Shaping a minibinder for a helix and strand edge of A8XHQ1

A site that combines an exposed strand edge, hydrophobic side chains and charges of both signs poses several chemical problems at once. A binder has to satisfy backbone hydrogen bonds, cover nonpolar surface and accommodate the nearby charges, all in one pose. Here such a site, on the protein with UniProt accession A8XHQ1, was the target for a series of variants of an 87-residue minibinder. All structures were computed rather than measured, so every effect on binding is a prediction.

Target sequence: MVQIWQMEPYPCGDPRLPHHLFPPKKITPDELSKRTGTLYWKLDTLDQVALAKRLTTLKLEHNFKKEDIFTLDAETTANFDDKIEELFEESSVPFEQARMIIEGSAYYDVEDKNGQWVRIFCEYGDLILIPSNTCFRFTTTPKNFVKMRRFYKEEEGN

Starting binder sequence: SKTWRIEIVIEFDSPLEALYKAEYFMNGLIELARKHGITGRIDAETTENGKVRYTWEIEGVSEEVAREIAELLREFFPDAKVTIRKE

In the starting model, the binder's first helix lay against a target helix bearing Ala52, Leu55 and Lys59, and reached across to the target's Ile69, Ile102 and Arg149. The binder's second strand paired with the target strand running from Lys65 to Ile69. Each candidate was made from the best design so far, called the reference, and compared with it.

The binder bearing A44Q was predicted to stick to the target far worse than the starting design. Ala44, on the binder's second strand, had formed a backbone hydrogen bond with the target's Glu67. With glutamine there, the binder could not be placed reliably. A flexible polar side chain may have been costly at the strand junction, but so uncertain a model could not establish a cause. The mutation was dropped.

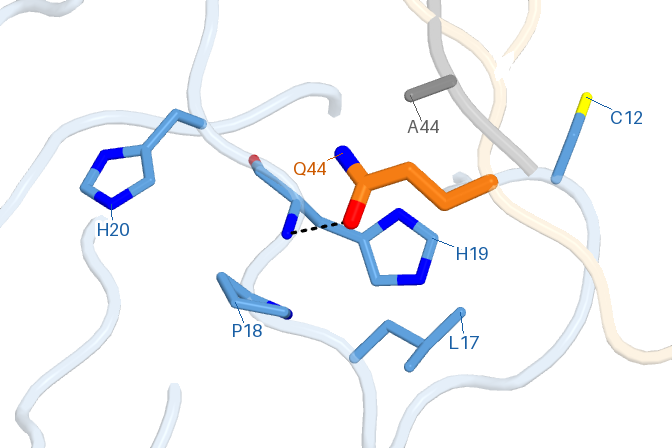
A44Q, with the old binder laid onto the new pose, showing the old side chain in gray, the new one in orange and target residues Cys12, Leu17, Pro18, His19 and His20 in blue. Each close-up shows one of several predicted models, with close polar atoms joined by dashes; some don't hold up in repeat predictions, and the text doesn't count them.

When G40F was applied, computed binding stayed about flat. Gly40, on the same binder strand, had no lasting contact with the target, whereas phenylalanine rested against the target's Ile69 and formed a backbone hydrogen bond with it. The binder's Leu19 and Tyr20 also reached the target's Thr56. However, binder Ile30 left Ile69, and binder Arg41 lost its salt bridge to target Asp68. Gains and losses may have cancelled, and the reference was unchanged.

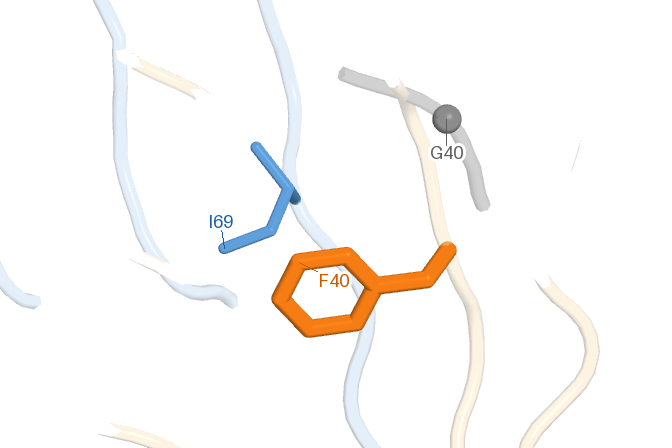
G40F beside target Ile69, with the old binder laid onto the new pose.

The G40I candidate was likely a tighter binder than the reference, according to the prediction. Like phenylalanine, Ile40 packed against the target's Ile69 and bonded to its backbone, and the Arg41 salt bridge was again lost. This time binder Ile30 kept its contact with Ile69, and binder Ile42 gained a backbone hydrogen bond to target Glu67, suggesting a shift in how the strands lined up. Isoleucine branches close to the backbone and favors strand geometry, which may explain its advantage over both glycine and phenylalanine. This candidate became the reference.

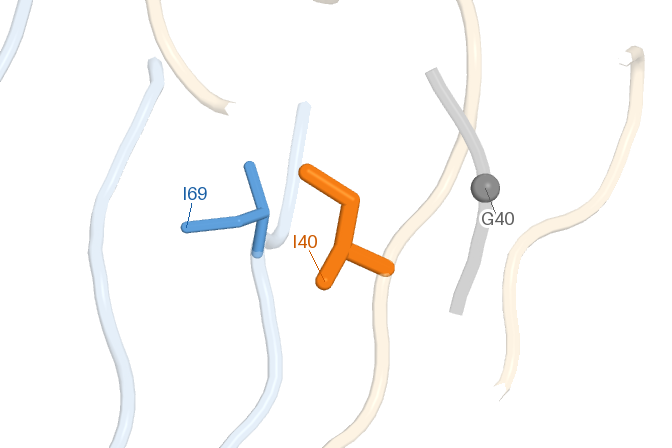
G40I beside target Ile69, with the old binder superimposed on the new pose.

The binder carrying I30W was expected to hold the target far more weakly than the new reference. Ile30 had projected from the binder's first helix onto the target's Ile69, Ile102 and Arg149. Tryptophan left no dependable binding pose, probably because its rigid double ring was too large for that space. Isoleucine was retained.

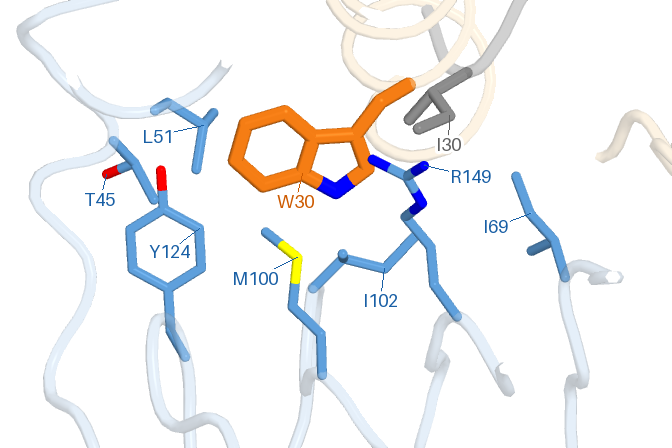
I30W among target residues including Leu51, Ile69, Met100, Ile102, Tyr124 and Arg149.

With I30D at the same position, predicted binding fell steeply, and the model again failed to settle on an arrangement. The target's Arg149 might seem a natural partner for aspartate, but the rest of the patch consisted of isoleucines. Stripping water from a carboxylate beside them likely cost more than any charge pairing could repay. The reference stood.

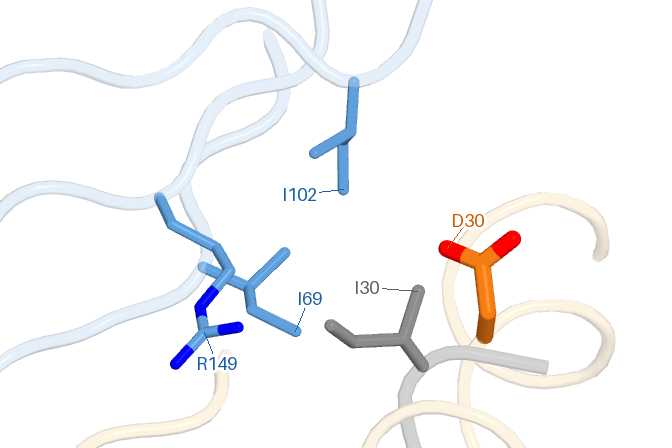
I30D with target Ile69, Ile102 and Arg149.

The Y20K candidate was modelled as a looser binder than the reference. Tyr20, earlier in the binder's helix, had lain against the target's Lys53 and Thr56, while lysine only grazed Thr56. The neighboring binder residue Leu19 lost its own contact with Thr56. A broad aromatic ring probably covered this helical surface better than a flexible chain, and a positive charge near Lys53 may have added to the penalty. Tyrosine stayed.

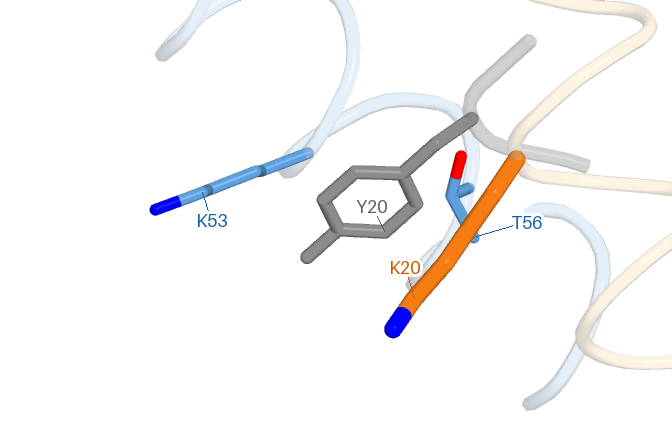
Y20K with target Lys53 and Thr56.

The binder bearing I30V was predicted to stick better than the reference. Valine kept the contact with the target's Ile102 but gave up those with Ile69 and Arg149. Elsewhere on the binder's helix, Asn27 settled against target Gln48 and Ala33 against target Ile69. A slightly smaller nonpolar side chain may have let the whole helix seat more comfortably, which is why a mutation should be judged by its neighbors' contacts as well as its own. I30V joined G40I in the reference.

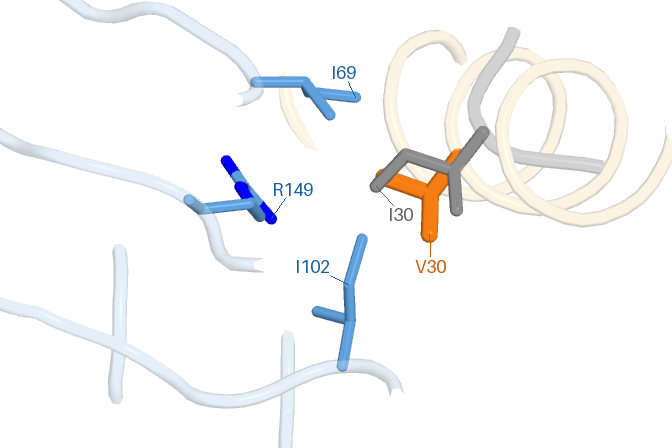
I30V with target Ile69, Ile102 and Arg149.

When I40K was introduced, expected binding dropped sharply. Ile40 had supplied both packing and a backbone hydrogen bond at the target's Ile69, and the lysine variant had no trustworthy pose. Lysine can make the same backbone bond in principle, so the likely difficulty was its charged, unbranched side chain beside a hydrophobic partner. The reference kept Ile40.

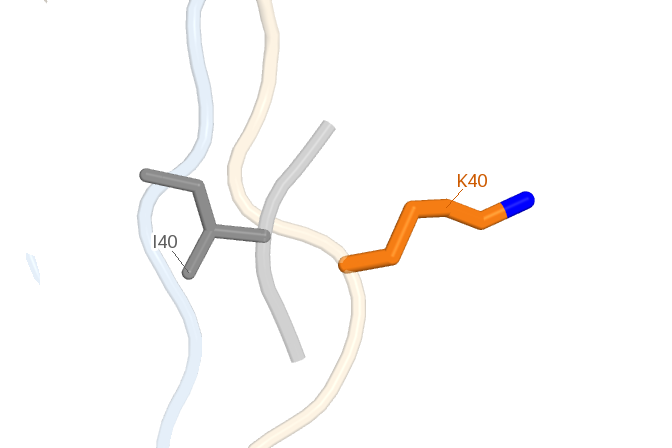
I40K, with the old binder laid onto the new pose and no target residue near enough to be drawn.

The A44W candidate came out as likely tighter than the reference in the computation. By this stage, the binder's Ala44 touched the target's Lys65 and paired with its backbone. Tryptophan preserved both interactions, packed against target Phe64 and donated a hydrogen bond to that residue's backbone. Binder Tyr24 also gained contact with target Gln48, while binder Asn27 lost it. The indole seemed to suit this spot by joining a hydrogen bond donor to a wide nonpolar face. Glutamine lacked such a face, although it had been tried in a different background. A44W was carried forward.

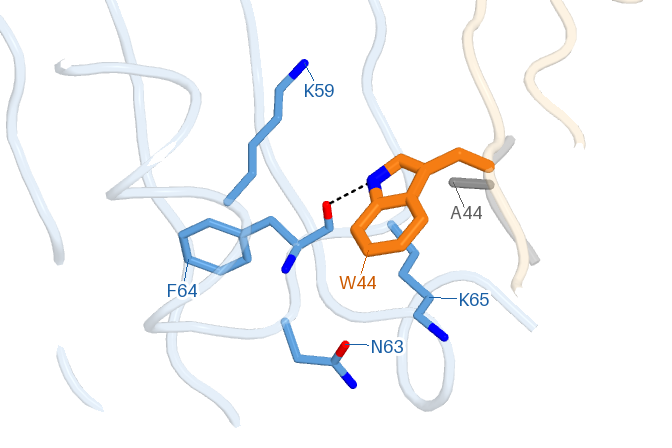
A44W with target Lys59, Asn63, Phe64 and Lys65.

The binder bearing L19Q/N27F/A33E, all in its first helix, was predicted to stick less well than this reference. Phe27 spread over the target's Gln48, Leu51 and Ala52, where asparagine had made only glancing contact. Glu33 likewise did more than alanine, forming a salt bridge with target Lys147 and a hydrogen bond with target Thr71. But Leu19 had covered the target's Thr56, Lys59 and Leu60, and glutamine kept only Leu60. The binder's Val30 and Arg34 also lost their hold on target Ile102. These losses may have outweighed the gains, though no single mutation could be blamed. None was kept.

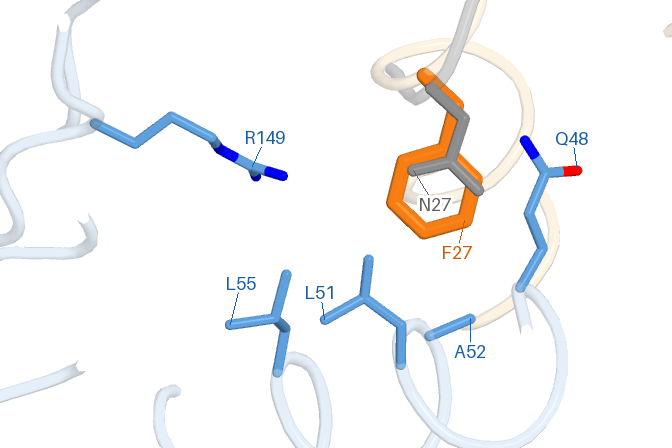
N27F, from L19Q/N27F/A33E, with target Gln48, Leu51, Ala52, Leu55 and Arg149.

When V30E was applied, computed binding went down by a wide margin. Glutamate still touched the target's Ile102, as valine had, and even formed a salt bridge with Arg149, while binder Arg34 lost its hydrogen bond to the Ile102 backbone. Together with the aspartate result, this suggested that a negative charge was expensive in this largely nonpolar patch, even with a partner available. Val30 remained.

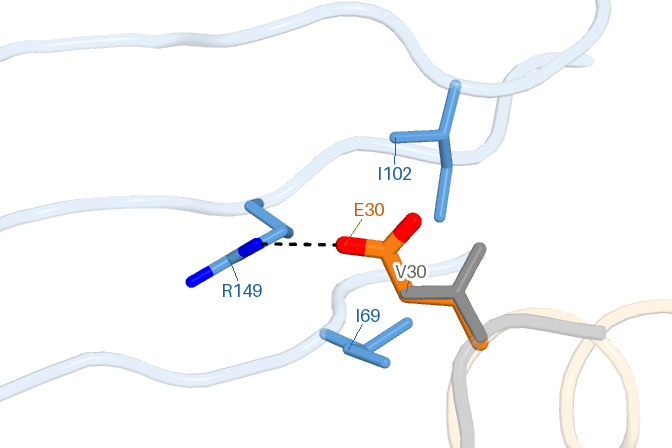
V30E with target Ile69, Ile102 and Arg149.

The E23I/M26W/I40H candidate was predicted to be far looser than the reference. On the binder's helix, Glu23 had formed salt bridges with the target's Lys59 and Arg149, and Met26 had lain against Ile69 and Arg149. On the binder's strand, Ile40 had paired with that same Ile69. The candidate could not be positioned with confidence. Lost charge pairing, added bulk and a more polar strand residue were all plausible causes, but they could not be separated. The reference was unchanged.

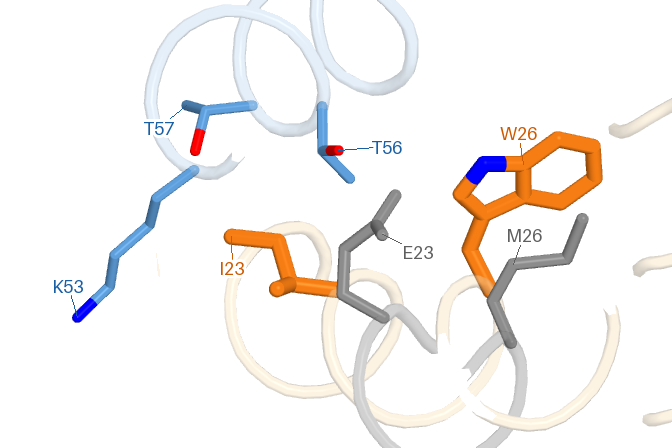
E23I and M26W with target Lys53, Thr56 and Thr57, the old binder laid onto the new pose.

The binder carrying L16T was expected to stick about as well as the reference. Leu16, near the start of the binder's helix, only brushed the target's Thr56 and Leu60, and threonine did the same. This peripheral position apparently contributed little with either side chain. The mutation was not adopted.

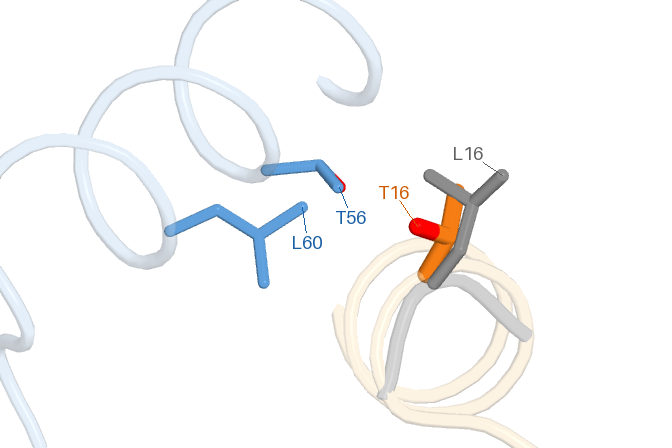
L16T with target Thr56 and Leu60.

With N27I/I42V/W44I, predicted binding stayed roughly level. Ile27 on the binder's helix packed against the target's Leu51 and Ala52, replacing the faint contacts of asparagine. On the binder's strand, Val42 kept the packing and backbone bond at target Glu67, while Ile44 held on to target Lys65 but lost tryptophan's interactions with Phe64. New helix packing may have offset that loss, though none of these mutations was tested alone. The reference was retained.

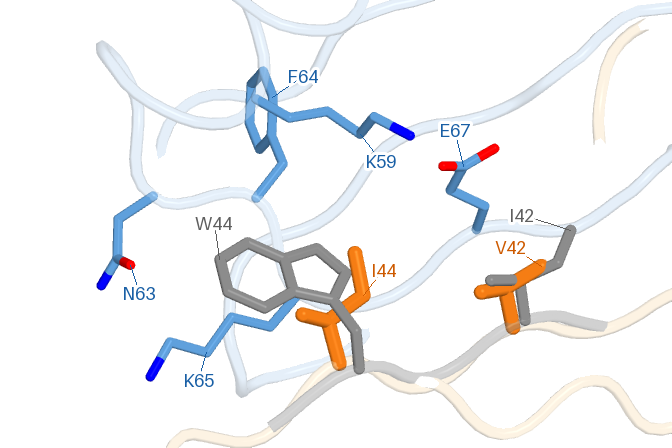
W44I and I42V with target Lys59, Asn63, Phe64, Lys65 and Glu67.

The best design overall carried I30V/G40I/A44W. It was predicted to bind far better than the start, and its interface was modelled with confidence.

Final binder sequence: SKTWRIEIVIEFDSPLEALYKAEYFMNGLVELARKHGITIRIDWETTENGKVRYTWEIEGVSEEVAREIAELLREFFPDAKVTIRKE

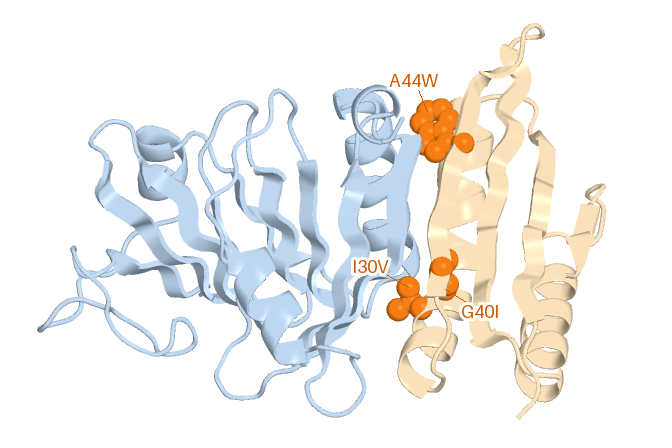
The final complex, with the target in pale blue, the binder in pale orange and the side chains changed by I30V/G40I/A44W as orange spheres.

For this target, the predictions favored a binder strand paired with the target's Lys65, Glu67 and Ile69 and reinforced by nonpolar side chains. Isoleucine did best at binder position 40, a branched residue served at 42, and tryptophan at 44 reached the target's Phe64. On the binder's helix, they favored a small nonpolar valine at 30 facing target Ile102, and tyrosine over lysine at 20. The best model also used binder Leu19, Tyr24 and Met26 for packing, and binder Glu23 to pair with the target's Lys59 and Arg149, although their individual contributions were not isolated.

The predictions argued against great bulk or negative charge at binder position 30, lysine at 20 or 40 and, at least in the starting design, glutamine at 44. They favored side chains whose size and polarity matched the local surface, and an added salt bridge was no guarantee of better predicted binding.